The target is a leucine-binding protein domain-containing protein, and the sequence used here may be a single domain of it.

Target sequence: MNIKMQKLLPITAAAMLCVAAASNAAADQVVKIGHVAPLTGGIAHLGKDNENGARLAVEEINAKGLTVDGQKITLQLDPQDDAADPRQATQVAQKLVDDKVVAVVGHLNSGTSIPASKIYSDAGIVQISPSATNPAYTQQGFKTTYRVVATDAQQGPALANYAKSKGIKSVAVVDDSTAYGQGLANEFEKKAKALGLNVMSHDATNDKAVDFRAILTKIKGENPDAIMYGGMDATGGPFAKQAKQLGLRAKIYAGDGVCTEKLADLAGDATDNIVCSEAGASLEKMPGGGAFKAKYEKRFGQPIQIYAPFTYDAVYIIVDAMKRANSTDPAKILAAMPATNYTGVIGKTTFDSKGDLQHGVISLYNYKSGKKSLLDEVKM

The site was a patch of helices and loops, addressed by a minibinder of 65 residues.

Starting binder: MTEAEFRERFSYLNPRQVRRLLAFIRRNPGISDEEVFRRVIDVYAALASGYPEESGEEEVYRRLL

Here is the predicted structure of the unmutated complex.
Amino acid sequence: MNIKMQKLLPITAAAMLCVAAASNAAADQVVKIGHVAPLTGGIAHLGKDNENGARLAVEEINAKGLTVDGQKITLQLDPQDDAADPRQATQVAQKLVDDKVVAVVGHLNSGTSIPASKIYSDAGIVQISPSATNPAYTQQGFKTTYRVVATDAQQGPALANYAKSKGIKSVAVVDDSTAYGQGLANEFEKKAKALGLNVMSHDATNDKAVDFRAILTKIKGENPDAIMYGGMDATGGPFAKQAKQLGLRAKIYAGDGVCTEKLADLAGDATDNIVCSEAGASLEKMPGGGAFKAKYEKRFGQPIQIYAPFTYDAVYIIVDAMKRANSTDPAKILAAMPATNYTGVIGKTTFDSKGDLQHGVISLYNYKSGKKSLLDEVKM
Amino acid sequence: MTEAEFRERFSYLNPRQVRRLLAFIRRNPGISDEEVFRRVIDVYAALASGYPEESGEEEVYRRLL
């Protein structure tokens, strides 16, 4: 005890140093990952699904613990709403840059991902879209643009080949004037023409339209075997419903933006007239799909729409790049991205030199009594 | 920005949008690439949304360009 009294200053000093060290060692490095999708407007159900997938991954990684370069990391999701609007997308992209996110999962739409990509490229921040399918996204000469889905260069031809295989000989094409709707419709049309299908017309609407009677009356007069609709479920559902109400007999073909769990609510009885694709494997064919579905539904109390598995894997792919780089620096994370070879819920992810998914799959569906049913999977 | 550079950067635009925006750039020699980007986004957002009043595509170009 006398040694303790004389050495009390050293013991007290050591205790104070230990307290100071413990206080500093209790603070993890906060690392922000941006997430952008529409959280308001007609496709907010898709944007929330995207965010939920990313949030589930962040929660799991934080619960397991993450150390990078000897630092304990707490991941923080920085969620932003682009409202599926190109101008709002560039505004929230700049906000994420200013917030010092190290990477971005997003955006949902091609029409928001493409404008935002310039801002992330100028900042040297990697962007992984879980859902942007327009080929132009990765064709801008940027090194920051990545995606974990197939493109409309695969999705459009898959839909056209399927339509031909079902005896479709004539089509009318409609797009919603967005980069997604136009991109998908153009890729379908190009392949349809190469297959010898009669492309009778190509009309445009917009992503806010509620009344399709004028376009559909014109198409009814053309009497095509099918209509290719390039757009999202919020307009594609009403489009299909109004086509049925006007007595059009044409089958409706659409891409991943229509191919949702919500489609039956939006299209009613017209849902079963729709054939649609997804720019990835079906949930039932995904290696981790069943387990992911169970975790997602337990955590959020709602069904997966489409993209939640893809945003979940995109977060894990960013963290894999952090680990390989042994750094949380955005430039070093970006430099590690080309070497990605990651197996997740959606399967194996590798990228080409442009940041496009290699060896992707196109899934084809119809609906039976309003329930989504897998028709086929097409390898790329 | 050259026409070739514009077409590569904005390859998601349809032919009418490309034609009208390139005409705008030609009328404004010395326009910065940053300002070109802003004008493209404004026109593209307006046309994609069905721009208020349904005044047609030409009114969008007249107002924004």

The binder's third helix supplied most of the starting interface, lying against target Pro86, Arg87 and Pro115. From this helix, Tyr44 rested on target Pro86, Gly111, Thr178 and Ala179, and hydrogen-bonded to the Ala179 backbone. All structures and binding effects described here were computed, not measured.

## Candidate 1: position 47

Binder leucine 47, in the third helix, was mutated to phenylalanine. The leucine had only grazed target Ser177 and Asn206.

Predicted binding improved, and this became the running best. Phe47 was just as peripheral, so its own contacts did not explain the gain. Elsewhere, binder Glu34 gained a salt bridge to target Lys118, while binder Asn14 lost its hydrogen bond to target Gln182.

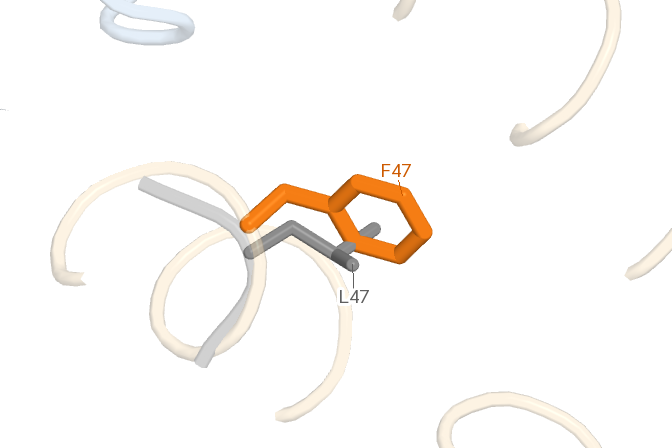
Leucine 47 to phenylalanine, with the old side chain gray and the new one orange; target residues, blue in close-ups, are too distant to appear here. Here and below, any dashes link polar atoms that lie close in one sampled model; only those that persist from model to model count as bonds in the text.

## Candidate 2: position 45

Alanine 45, a third-helix residue nestled against target Pro86 and Arg87, was changed to arginine.

The candidate scored far below the running best. The binder adopted a different pose, with Arg45 against target Ile114 and hydrogen-bonded to Gln140. A long, positive side chain probably could not fit the alanine's place beside Arg87.

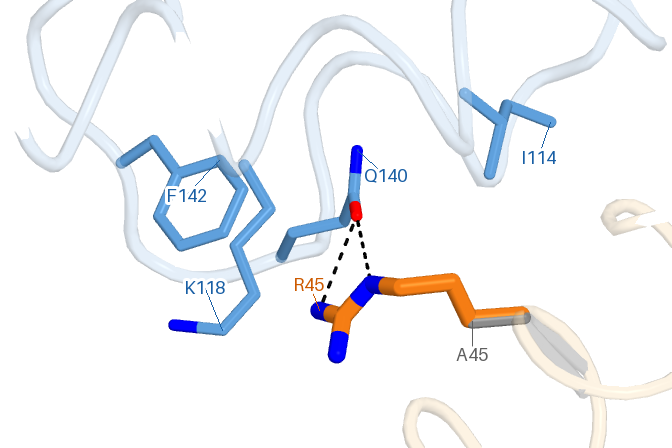
Alanine 45 to arginine, with the old binder overlaid on the new pose, near target Ile114, Lys118, Gln140 and Phe142.

## Candidate 3: positions 41, 48 and 49

Three third-helix mutations came together: isoleucine 41 to valine, alanine 48 to asparagine and serine 49 to proline. Ile41 had lain against target Pro86, Arg87 and Pro115. Ala48 had touched target Thr178 and shared a backbone hydrogen bond with Asp207, whose loop Ser49 skimmed.

The predicted loss was large. Val41 contacted target Arg87 and Thr90 but neither proline, Asn48 lacked the backbone bond, and Pro49 remained marginal. Binder Tyr44 also lost its packing against target Thr178 and Ala179. Proline may have distorted the helix, although no mutation could be blamed individually.

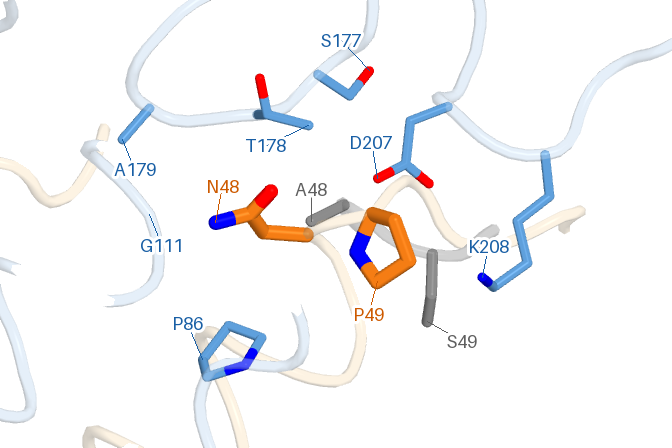
Alanine 48 to asparagine and serine 49 to proline, near target Pro86, Thr178, Ala179 and Asp207.

## Candidate 4: position 45

Binder alanine 45, next to target Pro86 and Arg87, was mutated to glutamate.

The calculation strongly disfavored this change and yielded no reliable pose. Although glutamate could in principle pair with Arg87, both charges had now fared poorly here, suggesting that size was the obstacle.

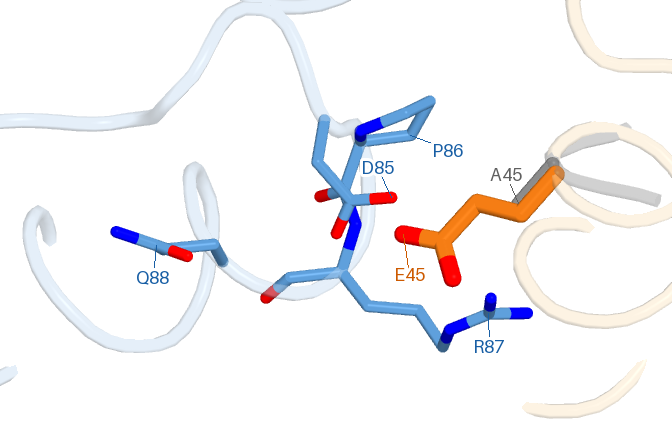
Alanine 45 to glutamate, overlaid on the earlier pose, near target Asp85, Pro86, Arg87 and Gln88.

## Candidate 5: positions 8, 12 and 45

This candidate combined glutamate 8 to leucine, tyrosine 12 to phenylalanine and alanine 45 to glycine. Glu8, in the first helix, had brushed target Gln139 through Gly141. The loop residue Tyr12 had rested on target Ile114 and Ala179, and Ala45 on Pro86 and Arg87.

Predicted binding was sharply reduced. The binder could not be placed with confidence, leaving no contacts to show whether the lost charge, hydroxyl or methyl group mattered most.

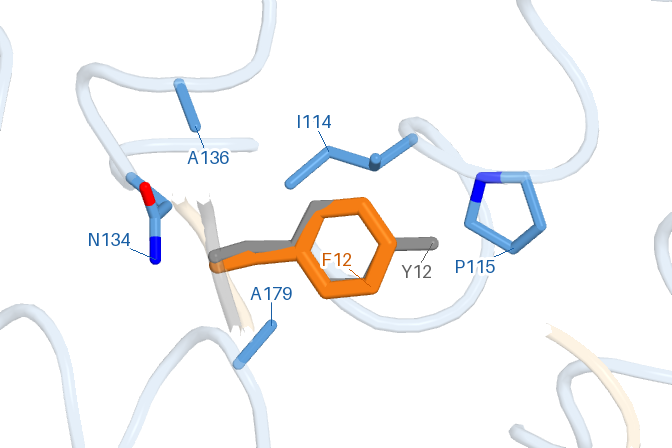
Tyrosine 12 to phenylalanine, near target Ile114, Pro115, Asn134, Ala136 and Ala179.

## Candidate 6: position 12

Tyrosine 12, the binder loop residue touching target Ile114 and Ala179, was mutated to tryptophan.

This mutation was expected to enhance affinity, and it joined Phe47 in the running best. Trp12 kept the contact with Ile114 and reached target Ala136 in place of Ala179. Its broader ring probably covered this nonpolar patch better, outweighing the loss of the salt bridge between binder Glu34 and target Lys118.

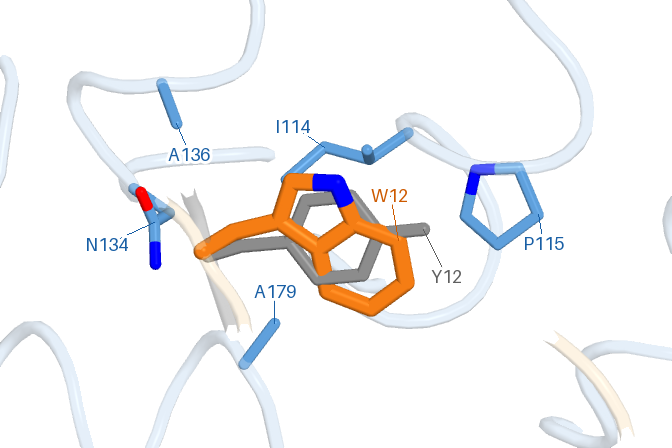
Tyrosine 12 to tryptophan, near target Ile114, Pro115, Asn134, Ala136 and Ala179.

## Candidate 7: position 21

In the binder's second helix, leucine 21 was changed to isoleucine. The leucine had made no lasting contact with the target.

Predicted binding was essentially unchanged, and Leu21 was kept. Isoleucine did not engage the target either, so this conservative swap presumably left the interface alone.

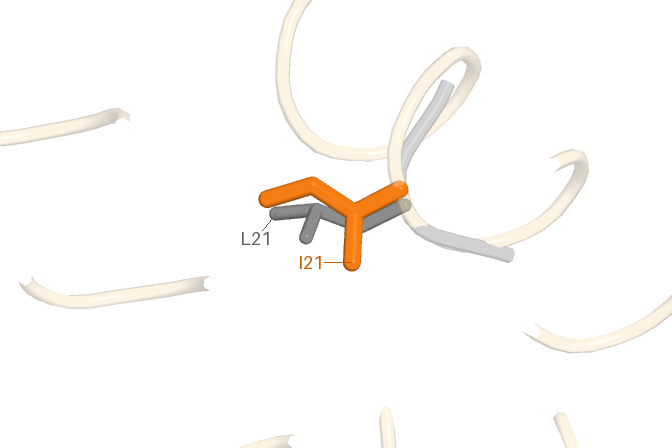
Leucine 21 to isoleucine, with no target residue near enough to show.

## Candidate 8: positions 41, 44 and 47

The third helix received isoleucine 41 to phenylalanine, tyrosine 44 to phenylalanine and phenylalanine 47 to arginine. Ile41 had contacted target Pro86, Arg87 and Pro115, Tyr44 had spanned Pro86 and the Ala179 loop, and Phe47 had grazed Ser177 and Asn206.

The combination scored far below the running best, and no dependable pose emerged. Phe44 lacked a hydroxyl for hydrogen bonding, and Phe41 may have crowded the target prolines, but the effects could not be separated.

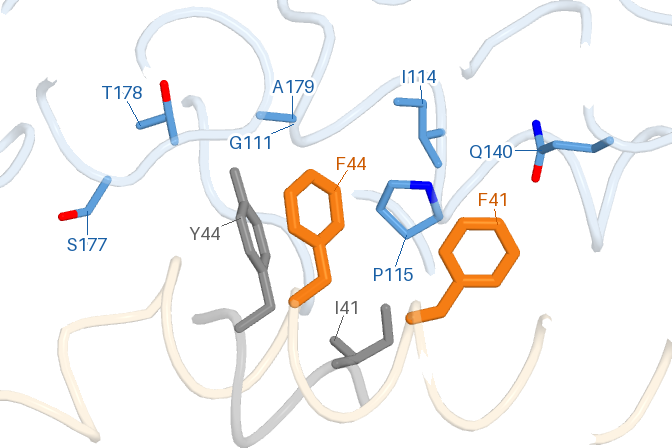
Tyrosine 44 and isoleucine 41 each to phenylalanine, near target Gly111, Pro115, Thr178 and Ala179.

## Candidate 9: positions 34, 37 and 52

Glutamate 34 to aspartate and phenylalanine 37 to tryptophan, in the third helix, accompanied proline 52 to alanine in the fourth. Phe37 had lain against target Thr90, Pro115 and Lys118, while the other two had no persistent target contact.

The calculation favored this set, and all three mutations were carried forward. Asp34 formed a salt bridge with target Lys118, despite sitting near the negative Asp122, and Trp37 leaned on the same lysine. Ala52 stayed off the interface, but neighboring Glu53 gained a hydrogen bond to target Asn206. The new polar contacts may explain the gain, though no mutation was tested alone.

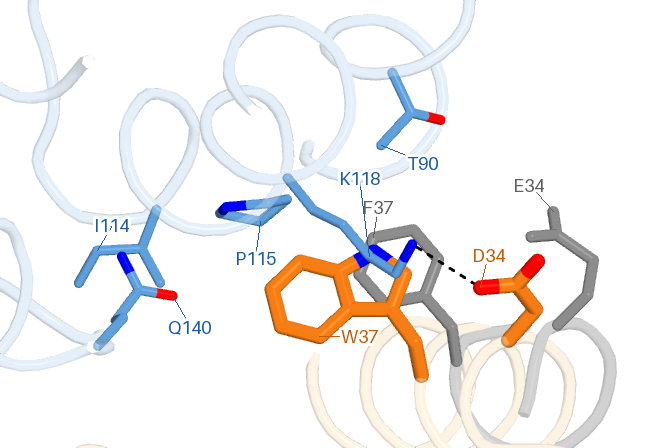
Phenylalanine 37 to tryptophan and glutamate 34 to aspartate, near target Thr90, Pro115 and Lys118.

## Candidate 10: position 48

Binder alanine 48, whose backbone was hydrogen-bonded to that of target Asp207, was mutated to leucine.

A large predicted loss followed. Leu48 pressed against target Pro86 and Thr178, but the backbone bond disappeared, as did the packing of binder Tyr44 against target Ala179. The extra bulk probably pushed the helix off these loops.

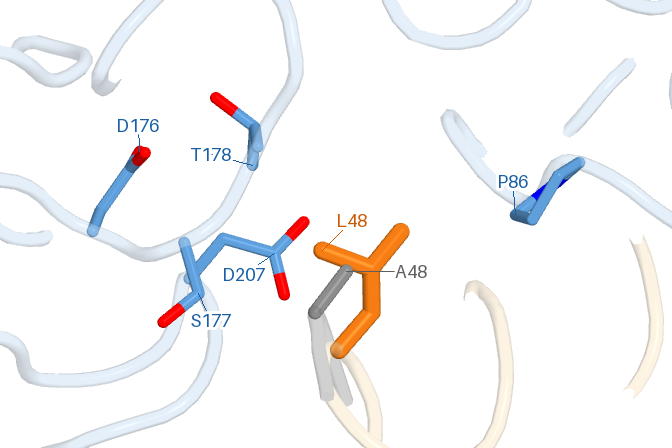
Alanine 48 to leucine, near target Pro86, Thr178 and Asp207.

## Candidate 11: position 45

Alanine 45 to glycine was now tried alone, removing the binder methyl group that met target Pro86 and Arg87.

The mutation was expected to reduce affinity, though less severely than arginine or glutamate had, and was not kept. Gly45 made only glancing contact with Pro86. Lost packing and glycine's poor helix-forming tendency were both plausible causes.

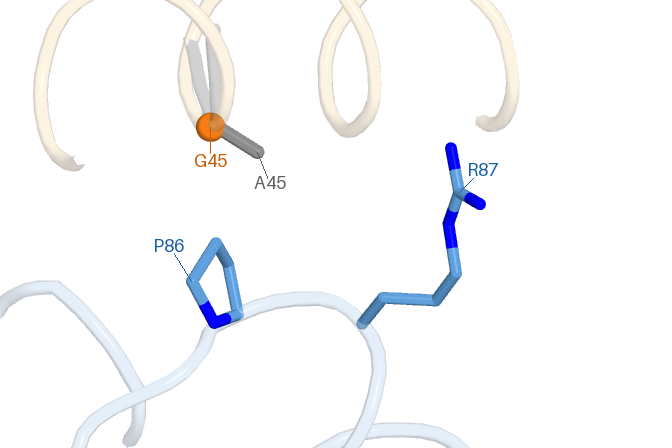
Alanine 45 to glycine, beside target Pro86 and Arg87.

## Candidate 12: positions 12, 47 and 53

The binder mutations were tryptophan 12 to arginine, phenylalanine 47 to tyrosine and glutamate 53 to lysine. Trp12 had covered target Ile114 and Ala136, with a backbone hydrogen bond to Gln182. Phe47 had skimmed target Ser177 and Asn206, and Glu53 had hydrogen-bonded to Asn206.

Predicted binding was greatly reduced, and the pose was uncertain. Placing a charge on a nonpolar patch and reversing the charge at position 53 could each have contributed.

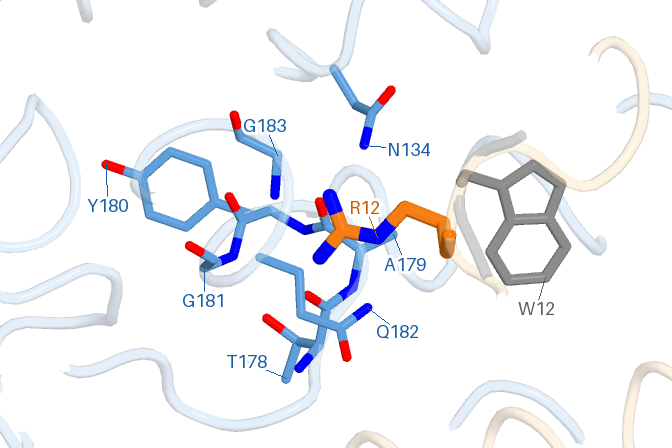
Tryptophan 12 to arginine, overlaid on the earlier pose, near target Asn134, Ala179 and Gln182.

## Candidate 13: position 48

Binder alanine 48, still linked backbone to backbone with target Asp207, was changed to tyrosine.

The calculation strongly disfavored it. Yet Tyr48 kept that bond and contacted target Asp85, Pro86, Thr178, Asp207 and Lys208, while binder Trp12 gained contact with target Ala179. These contacts did not explain the loss, although the leucine result also suggested that bulk was poorly tolerated here.

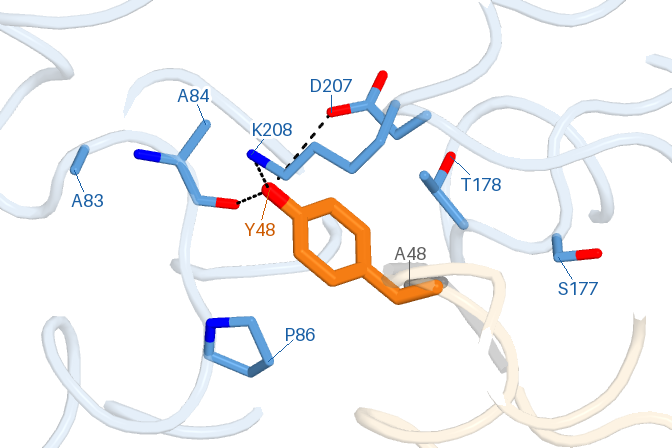
Alanine 48 to tyrosine, near target Pro86, Thr178, Asp207 and Lys208.

## The resulting design

Candidate 9 was the overall best, with a confidently modelled interface and predicted binding far better than at the start. It carried Trp12, Asp34, Trp37, Phe47 and Ala52.

Final binder: MTEAEFRERFSWLNPRQVRRLLAFIRRNPGISDDEVWRRVIDVYAAFASGYAEESGEEEVYRRLL

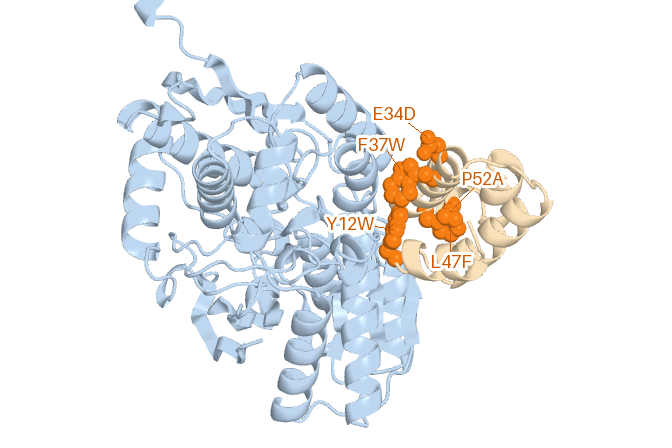
The whole final complex, with the target pale blue, the binder pale orange and side chains that differ from the start as orange spheres.

Against this target, the predictions favored a closely fitting binder helix: aliphatic Ile41 against target Pro86 and Pro115, Tyr44 offering both a ring and a hydrogen bond to the Ala179 loop, and small alanines at 45 and 48, facing Arg87 and Asp207 respectively. The case for Ile41 and Tyr44 rested on contacts and combined mutations only.

Around that core, they favored tryptophan at binder position 12 over target Ile114 and Ala136, and phenylalanine at 47 for unclear reasons. Asp34 and Trp37 around target Lys118 were favored as a set with Ala52, with binder Glu53 reaching target Asn206. The predictions argued against larger side chains at 45 or 48, even ones that added contacts, and against trimming position 45 to glycine.